The target is a bacterial protein containing an Activator of Hsp90 ATPase homologue 1/2-like C-terminal domain. Its site is a largely nonpolar surface formed by a helix, several strands and the surrounding loops.

Target sequence: MERKNETASTTEKQGELVLTLALDAPLELVYSAWTQADHLAQWWGAEGYHLEVAQLDVRPGGTFLYSMQRGDGPKLWGKFVYHEITAPDGLVFVNAFSDEDGNILRAPFSPTWPQEMLNRVTLTEADGKTTVTLKISAYNASPAEEQTFAAGFDAMRQGFKGTFDKLKANLRKQQG

Starting minibinder, 64 residues: SEEAVKMVYGMLSPRQRKKFLEYLAEGSPYEAVKKIREVVIKDGVISGMIAILFFVALKYLESQ

The binder's fourth helix lies against target F97, W113 and M156, while its first helix meets target P108 and F109. All structures and binding effects here come from prediction, not experiment. Each design edits binder residues in the working design, the best so far, and its edits carry forward only if it ranks better.

A51K/I52W ranks far worse. Binder A51 originally grazes target A155 and G159, while I52 nestles among target F97, W113, M117 and M156. The edited binder cannot be placed reliably. Both replacements are bigger, so crowding is plausible, but either could be responsible.

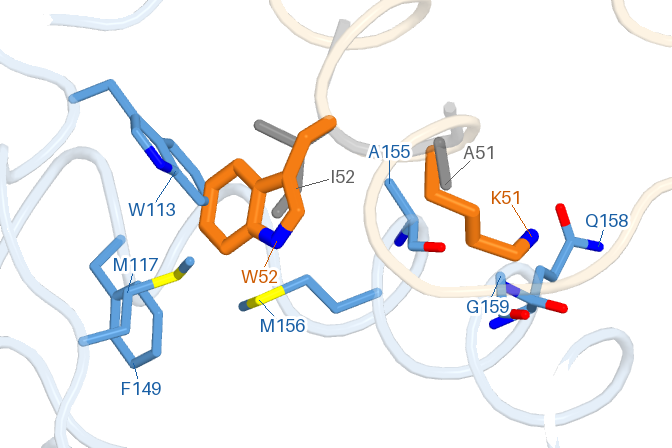
A51K/I52W overlaid on the earlier pose, with old side chains gray, new ones orange, and target residues, including W113, A155 and M156, blue. These views use one predicted model apiece and draw its polar contacts as dashes; the discussion ignores those that don't recur across predictions.

With L53P/Y60R, computed binding drops sharply. Binder L53 rests on target L76, F97 and P108, and Y60 on target F109; afterward, no dependable complex emerges. Proline probably disrupts the fourth helix, and arginine may be a poor substitute in an aromatic pairing.

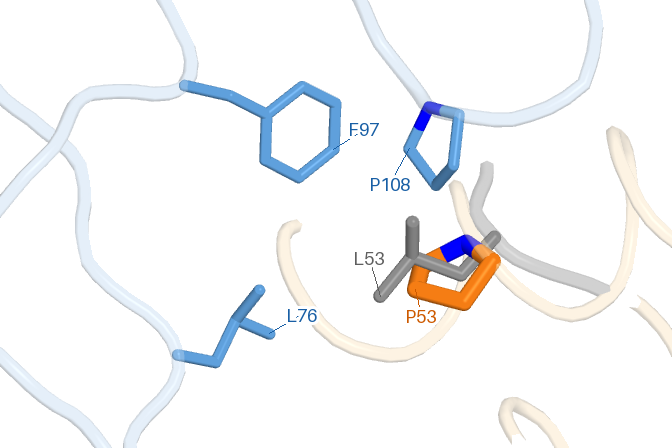
L53P overlaid on the earlier pose, beside target L76, F97 and P108.

V56I/K59R ranks about the same. Isoleucine keeps valine's contacts with target S110 and W113 and adds F109, but arginine only brushes target T148, where lysine packed. Binder Q16 and V45 also lose touch with target R70, so gains and losses may cancel.

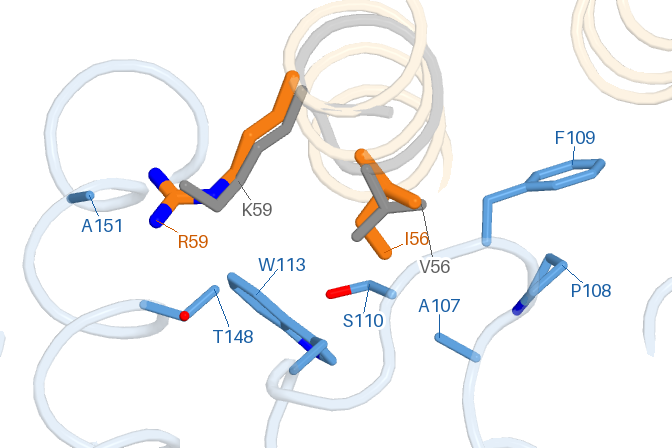
V56I/K59R with target F109, S110, W113 and T148.

M7Q/V56R is predicted to bind far more weakly. Binder M7 ordinarily covers target P108 and F109, and V56 meets target S110 and W113. The variant's position is uncertain, though polar and charged groups would likely be costly to bury on these mostly nonpolar patches.

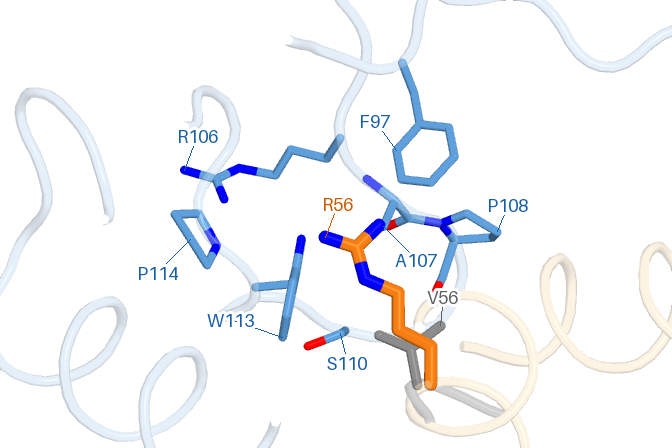
V56R overlaid on the earlier pose, near target P108, S110 and W113.

R17Y/F55I is expected to be a much weaker binder. Tyrosine forfeits the salt bridge to target D72, and binder Q16 loses its hydrogen bond to target R70. I55 retains phenylalanine's contacts with target W113, G152 and A155 but not A151. Lost charge pairing, reduced coverage or both may outweigh binder V56's new contact with target A107.

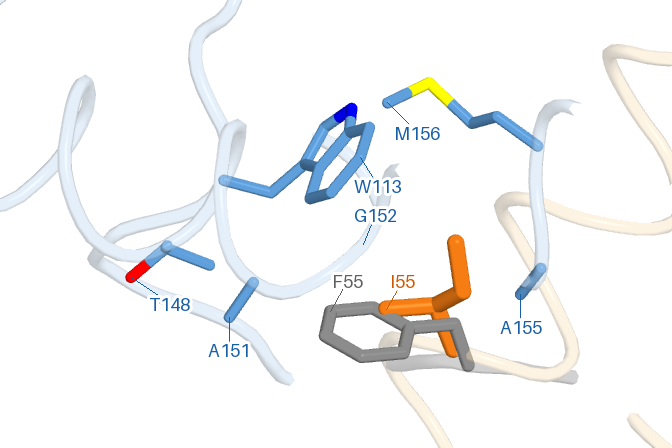
F55I with target W113, A151, G152 and A155.

S47Q/F55I also ranks far worse. Binder S47 starts against target A46, but the new contacts cannot be read with confidence. Two poor designs now share F55I, suggesting that the ring against target W113 matters, although neither tests that edit alone.

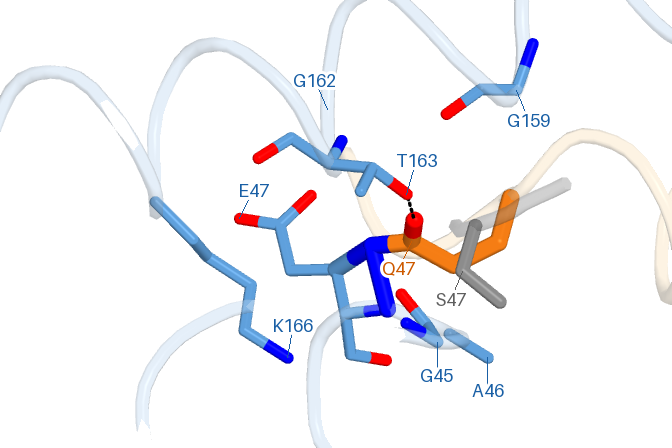
S47Q near target G45, A46, E47 and T163.

M7F/S47N ranks better and becomes the working design. Phenylalanine preserves methionine's contacts with target P108 and F109 and also reaches L76. Asparagine stays against target A46, adds T163, and hydrogen-bonds to the backbone of target W44. Broader nonpolar coverage and a short amide anchoring the binder's loop could both contribute.

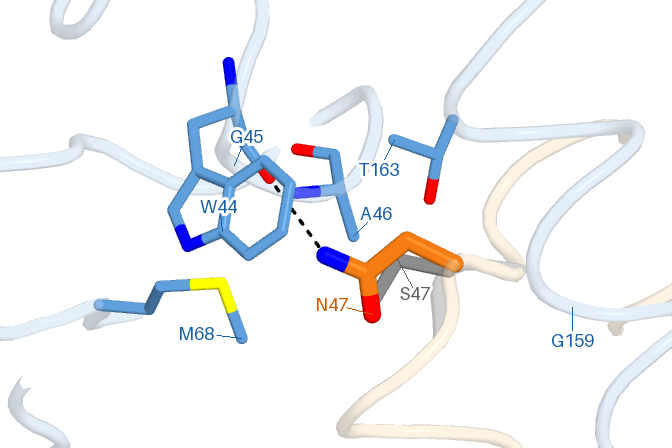
S47N with target W44, A46 and T163.

For N47I/I52F, computed binding goes far down, and no reliable arrangement is found. Isoleucine's side chain cannot make asparagine's hydrogen bond to target W44, while phenylalanine may fit poorly where binder I52 sat between target F97 and W113.

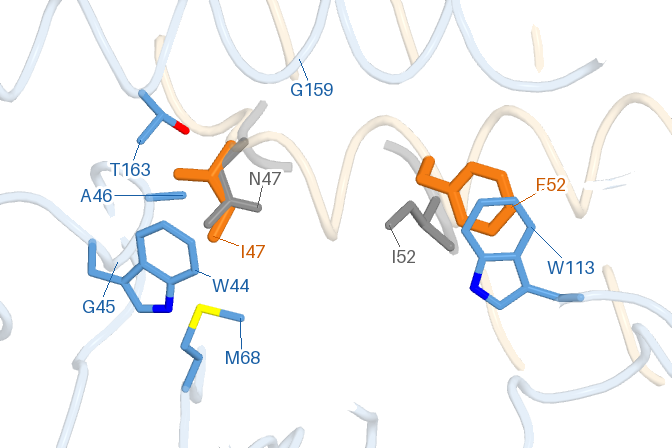
N47I/I52F near target W44, A46, W113 and T163.

R37E/V56L leaves computed binding essentially unchanged. Glutamate gives up arginine's hydrogen bond to target Q158 and finds no lasting partner. Leucine keeps valine's contacts with target S110 and W113 but drops A107. Neither lost interaction appears essential.

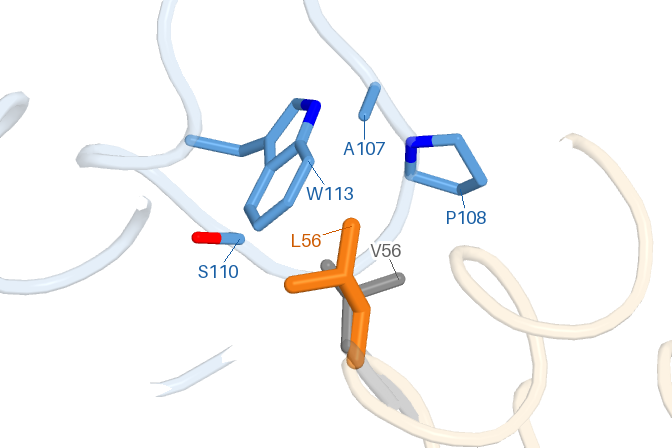
V56L with target A107, S110 and W113.

N47K/I52L is predicted to bind much more weakly, with no trustworthy placement on the target. Lysine replaces the compact amide bonded to target W44 with a long, charged chain. Leucine matches isoleucine's size but branches differently, which might matter in the pocket at target F97 and M117. Their effects cannot be separated.

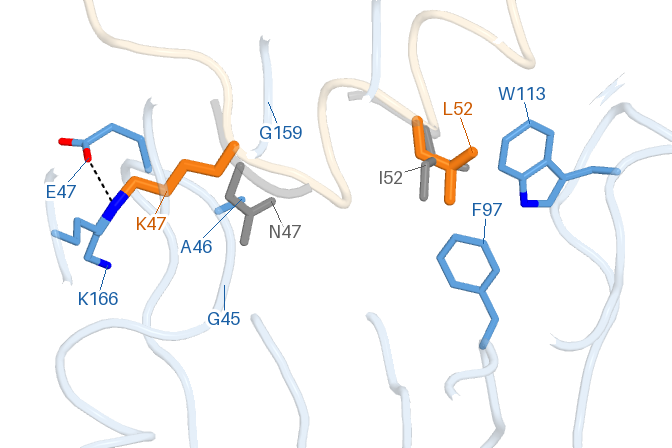
N47K/I52L near target A46, E47, F97 and W113.

R37I/I52V ranks roughly level with the working design. The hydrogen bond to target Q158 disappears, as does binder K59's packing against target T148. Valine still touches target F97, W113 and M156 but no longer M117. Meanwhile, binder M49 shifts from target Y66 and M68 to N95 and M117, perhaps compensating for its smaller neighbor.

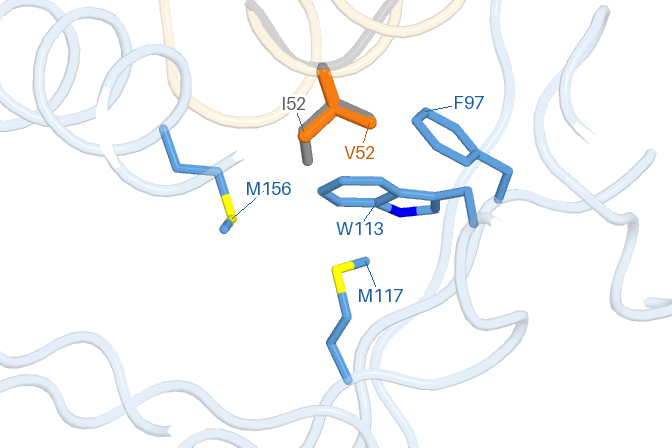
I52V among target F97, W113, M117 and M156.

V56L/K59Q makes little difference to predicted binding. Leucine again holds target S110 and W113 while losing A107, and glutamine merely skims target T148 and A151. Lysine's closer contact with target T148 seems to contribute little.

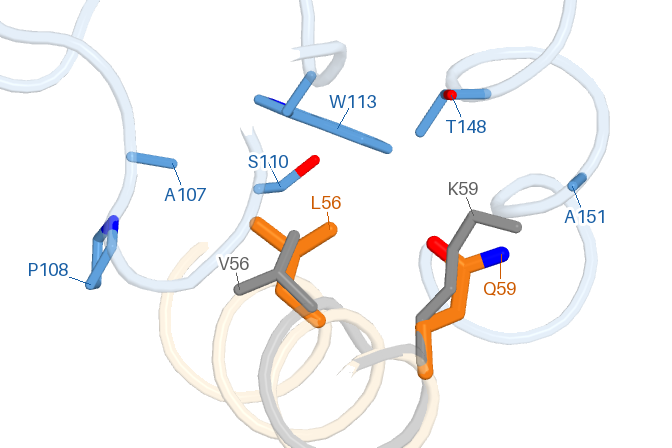
V56L/K59Q with target S110, W113, T148 and A151.

R37F/I50L is predicted to bind more tightly, and both edits join the working design. Phenylalanine trades arginine's hydrogen bond to target Q158 for nonpolar contact with A155. Leucine keeps isoleucine's contacts with target Y49 and M68 and adds A46. Binder S13 now meets target R70, and binder M49 moves to target N95 and M117. Improved nonpolar fit is a likely explanation, though neither edit can be credited alone.

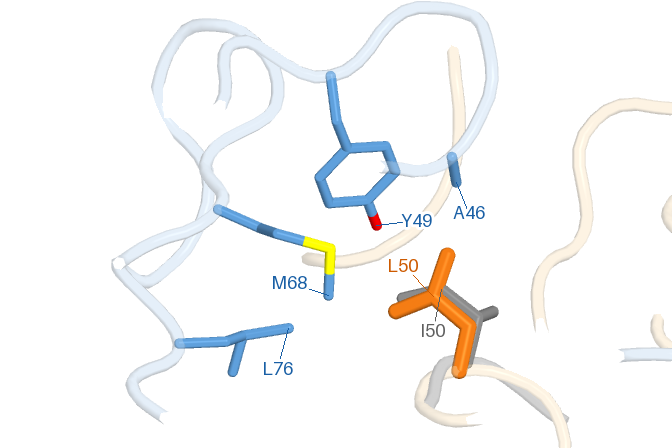
I50L with target A46, Y49 and M68.

F7M/I52W ranks far worse and yields no convincing complex. Restoring methionine removes the ring that reached target L76, but the starting design docked with methionine there. Suspicion therefore falls mainly on tryptophan, which probably overfills the pocket lined by target F97, W113, M117 and M156.

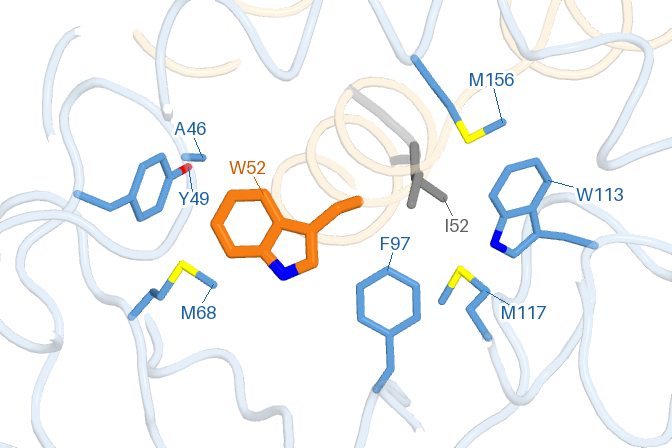
I52W near target F97, W113, M117 and M156.

M11H/L12Q is expected to be a weaker binder. Binder M11's backbone hydrogen bonds to target Y49 and R70 give way to a histidine that bonds to target Y49 and leans on P74. Glutamine, like leucine, hardly reaches target R70. Binder S13 and V56 lose target R70 and A107 respectively, suggesting a shift in how the binder sits.

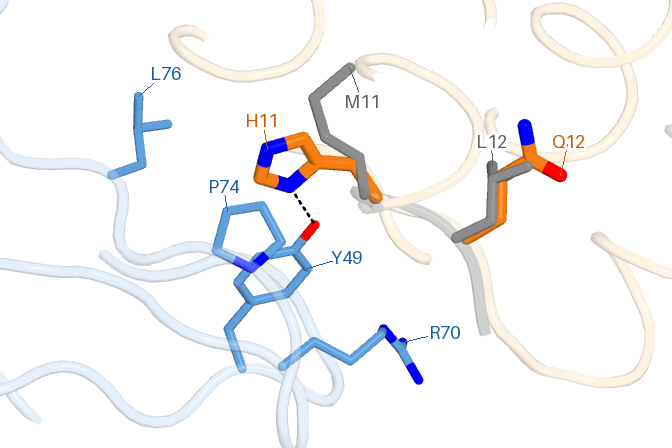
M11H/L12Q with target Y49, R70 and P74.

With V45E/G48P, computed binding holds about steady, so neither edit is kept. Glutamate stays against target E47 and adds a salt bridge to R70, which also hydrogen-bonds to binder Q16. Proline presses against target G159 and F160 but sacrifices glycine's backbone hydrogen bonds to target G159 and T163. Binder M49 also loses target N95 and M117. These exchanges may roughly balance.

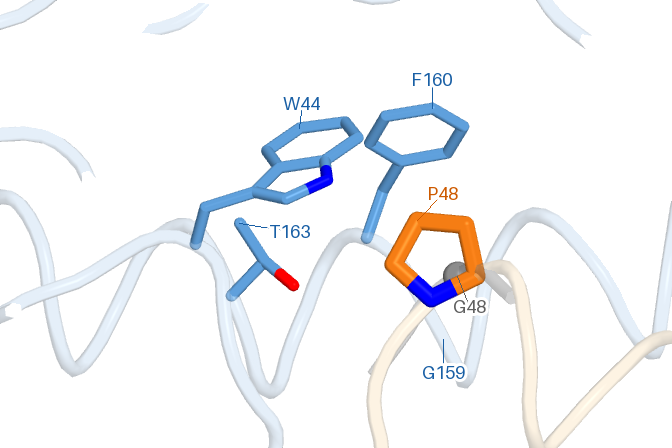
G48P with target G159, F160 and T163.

The best design overall carries M7F/R37F/S47N/I50L. It ranks better than the start, and its interface is predicted with confidence.

Final sequence: SEEAVKFVYGMLSPRQRKKFLEYLAEGSPYEAVKKIFEVVIKDGVINGMLAILFFVALKYLESQ

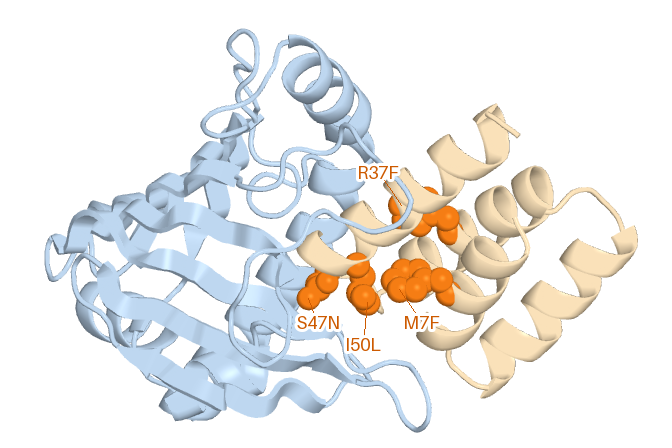
The final complex, with the target pale blue, the binder pale orange, and the M7F/R37F/S47N/I50L side chains as orange spheres.

The predictions favor a nonpolar fourth helix, with binder M49, L50, I52, L53, F55 and V56 covering the surface around target M68, F97 and W113. Binder position 52 suits a compact, beta-branched side chain, isoleucine or valine; 55 appears to need its ring; and 56 accepts valine, isoleucine or leucine. Around this core, the best design puts phenylalanines at 7 and 37 against target F109 and A155 respectively, and uses N47 to hydrogen-bond to the target's backbone. Binder positions 37 and 59 tolerate varied chemistry, and an added salt bridge does not guarantee a gain.

Because the edits come in pairs, what to avoid is inferred: aromatic bulk at binder position 52, proline at 53, charge at 56, long or nonpolar replacements at 47, and disturbance of the backbone contacts around 11.